The target was a family IA HAD hydrolase from Enterococcaceae.

Target sequence: MKAVIFDMDGVIVDSEPIWIASKQQMLREQGIEVPDAYHHQLFGMTLRTMWTKIQADFNLPLSVDACITRGEAIRQAMRKDLPVKSIPGSITLIQRLFEAGIPLAIASSSSNKDIALAVDALGIRPYFQVLVSGEDCARSKPFPDVFLKAADALGVKPETALVIEDAVNGVKAAKAAGMVCLGFENPAFTKQDLREADGIIRDLSLLTIEQCQQYFGEEQE

Starting minibinder sequence: MVSEEELLDLLAFLNDRFQELVRRSGASEEEKSRARRRYVEIWLRFQKAKDRLTPEILDRLYRAIRAARTPEEHLAAFARAVEELER

Backbone model:
């Protein structure tokens, strides 16, 4: 193992409150109020599948594409007003890997500005040699572009990189990049199908360097 | 007074320049790791003192970091700025 590449949302940053709040705001703009339990049923869906369901459930006049675009704009505005919270154990893991001399990167679908705001609010920017935003890539997850760009900037081969991801599309992207992928299953979130990951972790604070190395087998010449 | 946007630009520039200098150095991996650990230590001190950042200190820090040719020169420049903020 030569490097670790982190997804940001759901792995480092607890983005759940912003996702729920933005969906609630969009529904309120249409005169609809739903309980938190409704939002939890939507976890694990692709963004398009989710808005297709919401559109059908409430007979919304907006197209699925319009919902996606508006939701993203609302989340961007909300990030300015909400405190950044870390996922429990993420900073401990980042520090452990850093102290072992392992190169670290972030590869995120969020904008460069949002990545910068998050890492600076959490005080974790200096642990990362590379920050890559999907906005600088031609294709988003589940395409491998963001992970390949991160590995290239770190100067490592994809097969020597470990990705930590919490989402179906992120796991697919990491495997398409030819990388080892650990799926993070947060018990507080709706389950995603992470079966394509090479392993599942439930507590980031307990992940050791030795456990990470086991996914690469014996060293290759 | 230094705006949030100016602070974010500084943090990105400090980090990108430091990581580039370390990558381009002929240092051993152990020496690179030591430099990165010292960089994190200075960064954490900066985070505690950043509310005192003035445009004058910002401008001096930018000039010193642009001039740095080694990780050690970068670390020294950053540490001096942080020491000034801590006074």
């Amino acid at each position: 193992m030569k490097a670790v590449i982190f997804d940001m949302d759901g792995v480092i940053v607890d983005s759940e409150p912003i996702w729920i709040a933005s969906k609630q705001q969009m529904l309120r703009e249409q005169g609809i109020e739903v309980p938190d339990a409704y939002h939890h049923q939507l976890f694990g869906m692709t963004l398009r599948t989710m808005w297709t369901k919401i559109q059908a459930d409430f007979n919304l006049p907006l197209s699925v594409d319009a919902c996606i675009t508006r939701g993203e704009a609302i989340r961007q505005a909300m990030r300015k007003d909400l405190p950044v919270k870390s996922i429990p154990g993420s900073i401990t893991l980042i520090q452990r890997l850093f102290e072992a001399g392992i190169p670290l990167a972030i590869a995120s679908s969020s904008s460069n500005k949002d990545i910068a705001l998050a890492v600076d609010a959490l005080g974790i920017r200096p642990y990362f040699q590379v920050l890559v935003s999907g906005e600088d890539c031609a294709r988003s997850k589940p395409f491998p572009d963001v992970f390949l760009k991160a590995a290239d900037a770190l100067g490592v081969k994809p097969e020597t990189a470990l990705v930590i991801e919490d989402a179906v599309n992120g796991v697919k992207a990491a495997k398409a990049a030819g990388m080892v992928c650990l799926g993070f299953e947060n018990p507080a979130f709706t389950k995603q199908d992470l079966r394509e990951a090479d392993g599942i972790i439930r507590d980031l604070s307990l992940l050791t360097i030795e456990q990470c190395q086991q996914y690469f087998g014996e060293e290759q010449e | 007074m230094v705006s949030e946007e100016e602070l974010l630009d500084l943090l990105a520039f400090l980090n990108d320049r430091f990581q580039e200098l370390v990558r381009r150095s002929g240092a051993s991996e152990e020496e690179k790791s030591r430099a990165r650990r010292r960089y994190v230590e200075i960064w954490l001190r900066f985070q505690k003192a950043k509310d005192r950042l003035t445009p004058e200190i910002l401008d001096r820090l930018y000039r010193a970091i642009r001039a740095a040719r080694t990780p050690e020169e970068h670390l020294a420049a950053f540490a001096r700025a942080v020491e000034e903020l801590e006074r």

All structures and outcomes described here were predicted by computation, and none was measured experimentally.

## Mutant 1: L11E

With L11E, the binder was predicted to bind more weakly than the starting design, which remained the current lead. L11, in the binder's first helix, had rested against target D120. Glutamate placed a second negative charge beside that aspartate, and the two probably repelled each other. Binder R37 also lost its contact with target F98.

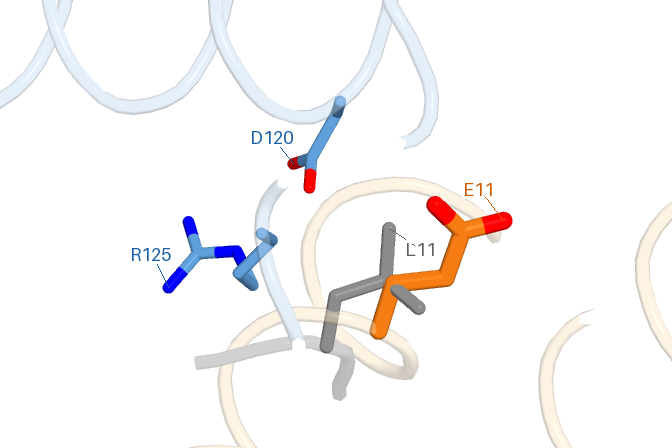
L11E near target D120 and R125, with the old side chain in gray, the new one in orange and target residues in blue. Throughout, dashed lines are the polar contacts of just the one model drawn; a bond that most other predictions lack is treated as absent in the text.

## Mutant 2: Q19R

Q19R was predicted to be very harmful. Q19, also in the first helix, had lain against target Q129, whereas the mutant could not be placed reliably on the target. The longer, charged arginine may have fitted poorly where two neutral amides had met.

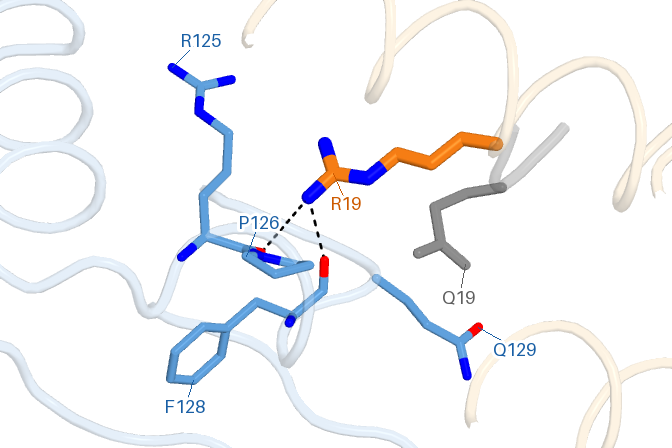
Q19R with target R125, P126, F128 and Q129.

## Mutant 3: Q19N and Y39D

Combining Q19N with Y39D gave much weaker predicted binding. In the current lead, binder Q19 met target Q129, and Y39 in the second helix lay against target P126. No dependable complex emerged for the mutant. Shortening the amide or trading an aromatic ring for a carboxylate beside proline could each have been responsible.

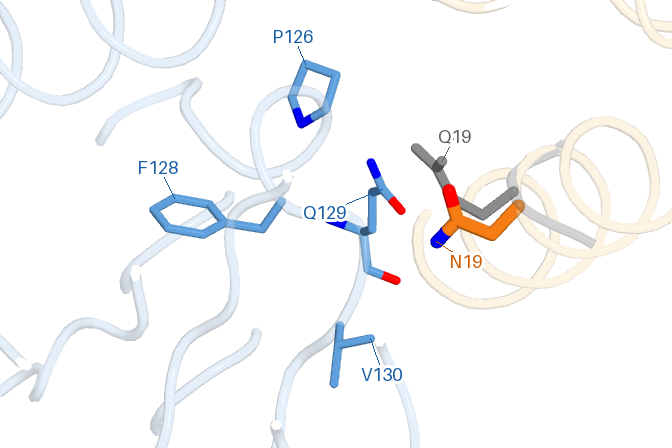
Q19N, overlaid on the earlier design's pose, with target P126, F128, Q129 and V130.

## Mutant 4: R23K and R36D

The pair R23K and R36D was predicted to be highly harmful. Binder R23, in the first helix, had only grazed target Q129, while R36 in the second helix contacted target F98 and Q129 and hydrogen-bonded to the latter. The mutant's placement was uncertain. Charge reversal at position 36 seemed a likelier cause than the conservative lysine edit, although neither was tested alone.

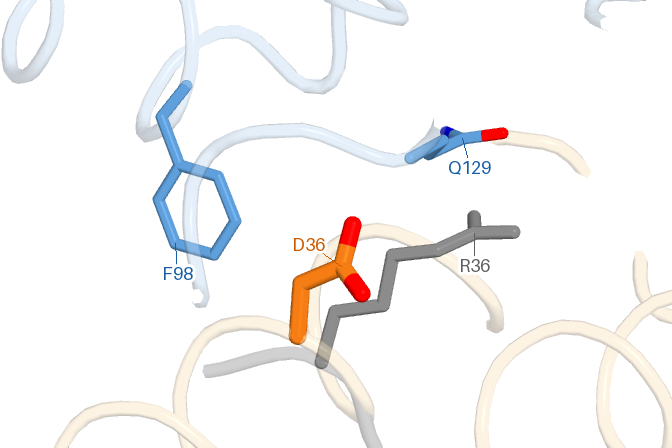
R36D, superimposed on the earlier design's pose, with target F98 and Q129.

## Mutant 5: A12R and V40S

The mutant carrying A12R and V40S was predicted to bind far more weakly. In the binder, first-helix A12 had made marginal contact with target R125, and second-helix V40 had nestled against target F98, P126 and Y127. No reliable binding mode was found. Serine may have left that hydrophobic patch poorly covered, or the new arginine may have repelled target R125.

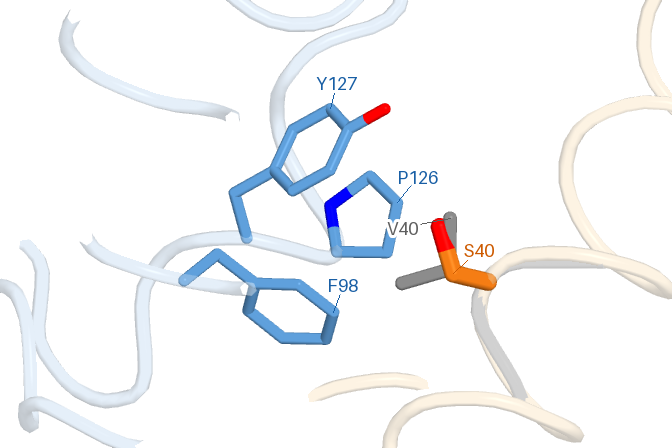
V40S, overlaid on the earlier design's pose, with target F98, P126 and Y127.

## Mutant 6: A12L and R36A

Together, A12L and R36A were predicted to be very harmful. Leucine added bulk where binder A12 had skimmed target R125, and alanine removed the side chain that had reached target F98 and Q129. The resulting complex was too uncertain to interpret, but a second setback involving R36 suggested that this arginine mattered.

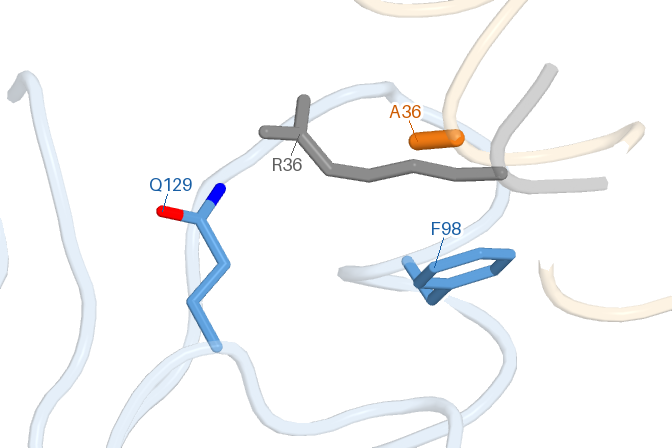
R36A with target F98 and Q129.

## Mutant 7: L44H and D59R

With L44H and D59R, the binder was predicted to bind more tightly, and this mutant became the current lead. Second-helix L44 had scarcely reached target G123. Histidine hydrogen-bonded to that residue's backbone and lay against target Y127, as a ring that is both polar and aromatic can. Position 59, in the binder's third helix, made no lasting target contact before or after. L44H was therefore the likelier contributor, though it was not isolated.

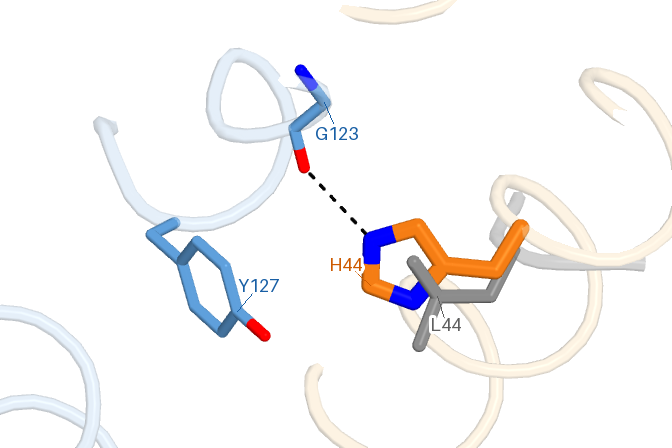
L44H with target G123 and Y127.

## Mutant 8: R36H and R37W

The neighbouring second-helix edits R36H and R37W made predicted binding much weaker than that of the current lead. H36 retained target F98 but lost Q129, while W37 kept target F98 and added E99. Elsewhere, binder Q47 lost a hydrogen bond to the backbone of target D120. The rings may have been poor substitutes for flexible, positive arginines, but their separate effects were unknown.

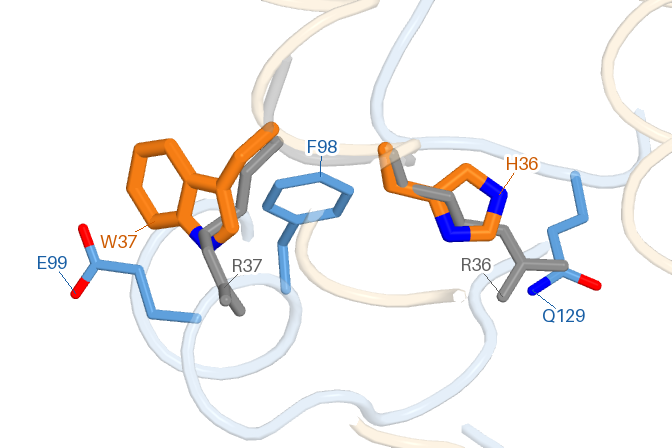
R36H and R37W with target F98, E99 and Q129.

## Mutant 9: S33E and R36E

Introducing S33E and R36E was predicted to be severely harmful. Second-helix S33 had just brushed target G101, while binder R36 had contacted target F98 and Q129. The mutant had no well-defined position on the target. The result was consistent with a preference for arginine at position 36, although either glutamate could have contributed.

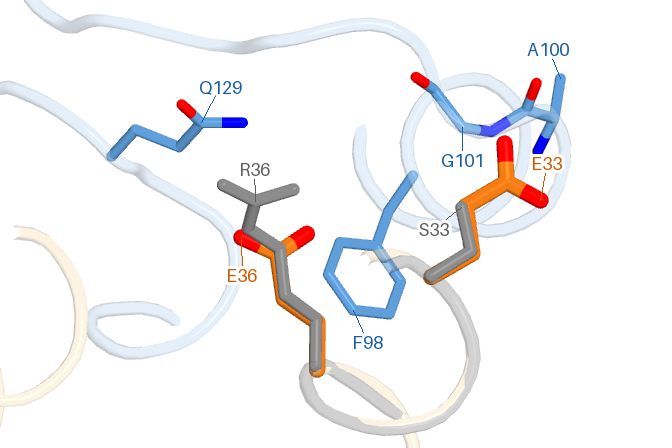
R36E and S33E, superimposed on the earlier design's pose, with target F98, A100, G101 and Q129.

## Mutant 10: L11E

L11E, this time added to the current lead carrying H44 and R59, was predicted to be very harmful. Glutamate again replaced a leucine contact with a like charge beside target D120. Binder H44 lost its contacts with target G123 and Y127, and binder Q47 lost its hydrogen bond to D120, suggesting that local repulsion had also disturbed the second helix.

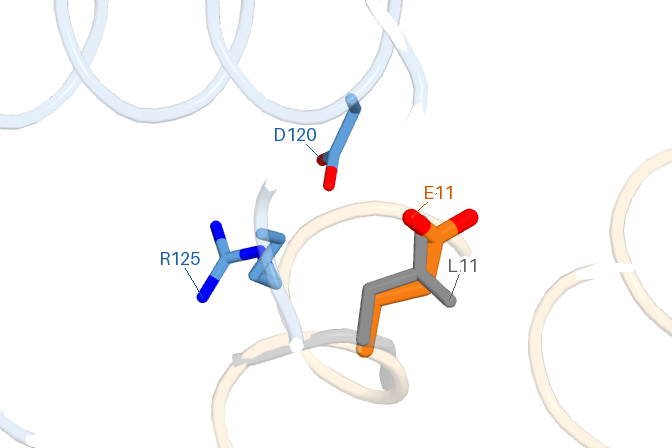
L11E with target D120 and R125.

## Mutant 11: R36Q

The R36Q mutant was predicted to bind far more weakly. Glutamine still met target F98 but no longer reached Q129. The hydrogen bonds from binder H44 and Q47 to the target backbone disappeared, as did the contact between H44 and target Y127. This single edit isolated the importance of R36, whose length or charge may have helped seat the whole helix.

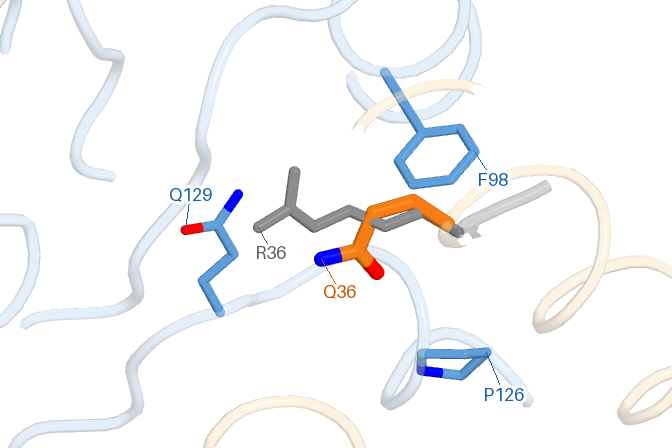
R36Q with target F98, P126 and Q129.

## Mutant 12: E4R and V40L

Predicted binding was much weaker with E4R and V40L. First-helix E4 had lightly touched target L117, whereas R4 made no persistent contact. L40 met target F98, P126 and Y127 just as valine had, but the binder shifted, separating its L8 from target L117 and its H44 from target G123 and Y127. The larger leucine may have acted as a wedge, though an effect of E4R could not be excluded.

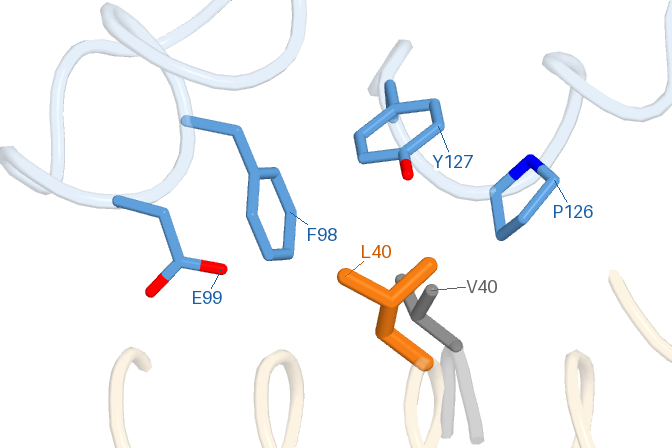
V40L with target F98, E99, P126 and Y127.

## Mutant 13: L11R and Y39S

L11R combined with Y39S was predicted to be highly harmful. The binder adopted a different pose, in which R11, instead of pairing with target D120, formed a salt bridge and a backbone hydrogen bond with target D152 and touched A153. Binder S39 lost the tyrosine's contact with target P126. The new interactions apparently did not compensate for the original arrangement, and either edit could have driven the move.

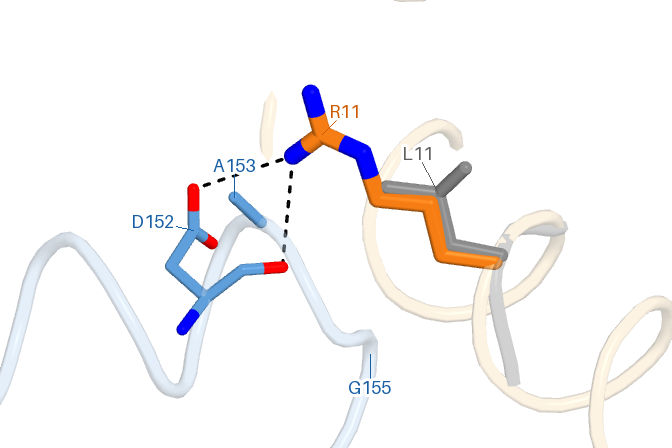
L11R, with the old binder overlaid on the new pose, near target D152, A153 and G155.

## Mutant 14: S33N

S33N was predicted to be helpful and joined L44H and D59R in the current lead. Asparagine, like serine, made only glancing contact with target G101, so the contacts did not explain the gain. Binder R36 also lost its contact with target Q129, which indicated that this contact alone was not what made the arginine valuable.

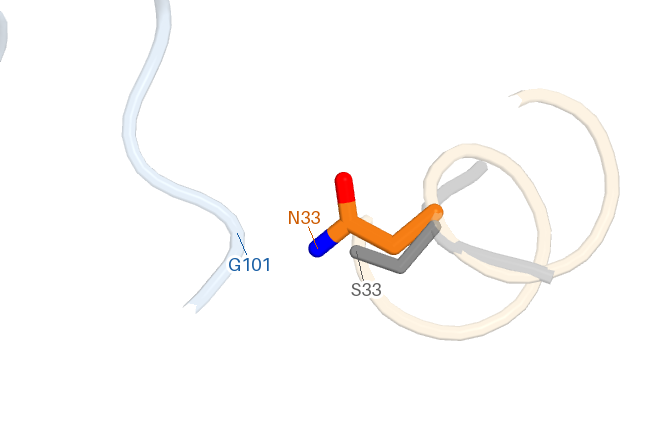
S33N with target G101.

## Mutant 15: E4D and Y39F

The mutant with E4D and Y39F was predicted to bind more tightly, and both edits were kept. Binder D4 gave up the faint contact with target L117, while F39 stayed against target P126, a contact that evidently needed no hydroxyl. Binder N15 gained hydrogen bonds to the backbones of target R125 and F128. Removing the hydroxyl may have let N15 settle closer, but neither edit could be credited separately.

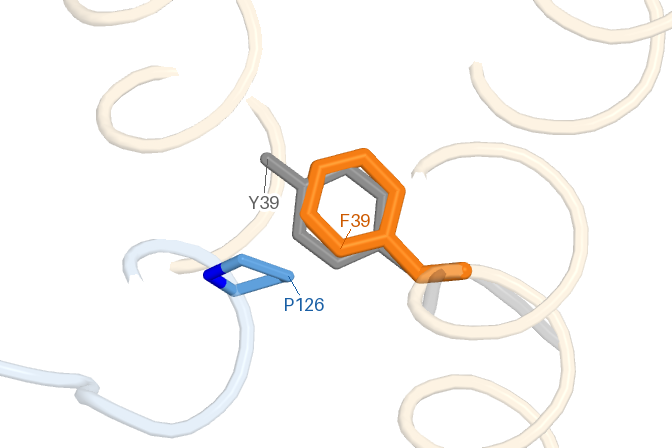
Y39F with target P126.

## The final design and the target's preferences

Mutant 15 was the best design overall. It carried E4D, S33N, Y39F, L44H and D59R, had a confidently modelled interface, and was predicted to bind far more tightly than the starting design.

Final sequence: MVSDEELLDLLAFLNDRFQELVRRSGASEEEKNRARRRFVEIWHRFQKAKDRLTPEILRRLYRAIRAARTPEEHLAAFARAVEELER

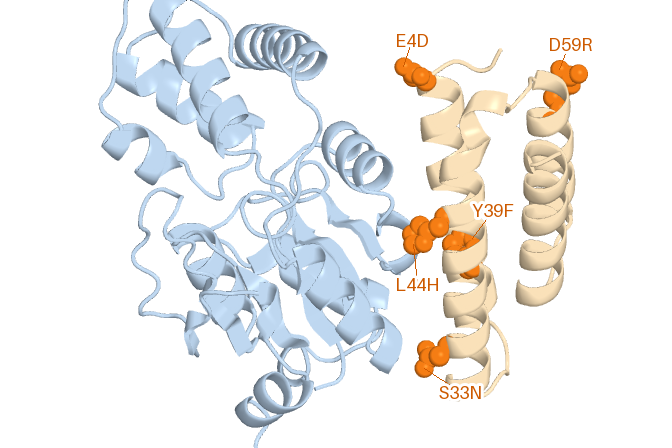
The final complex, with the target in pale blue, the binder in pale orange and side chains that differ from the start as orange spheres.

The predictions favored a binder that covered target F98, P126 and Y127 with closely fitting nonpolar side chains. These were a compact valine at position 40, an aromatic ring at 39, and the unedited W43 against target R125 and P126. They also favored arginine at binder position 36, beside target F98, with R37 reaching F98 and E99. On the first helix, L8 covered target A116, L117 and D120, L11 adjoined D120, and neutral Q19 met target Q129. Around this core, polar binder residues hydrogen-bonded to the target backbone: N15 to R125 and F128, H44 to G123, and Q47 to D120.

The predictions most clearly disfavored a negative charge at binder position 11, arginine at 19 and replacement of R36. On the weaker evidence of paired edits, they also disfavored a small polar residue at 39 and either a polar or a larger residue at 40. Overall, they favored preserving the binder's pose and nonpolar core while adding hydrogen bonds to the surrounding target backbone.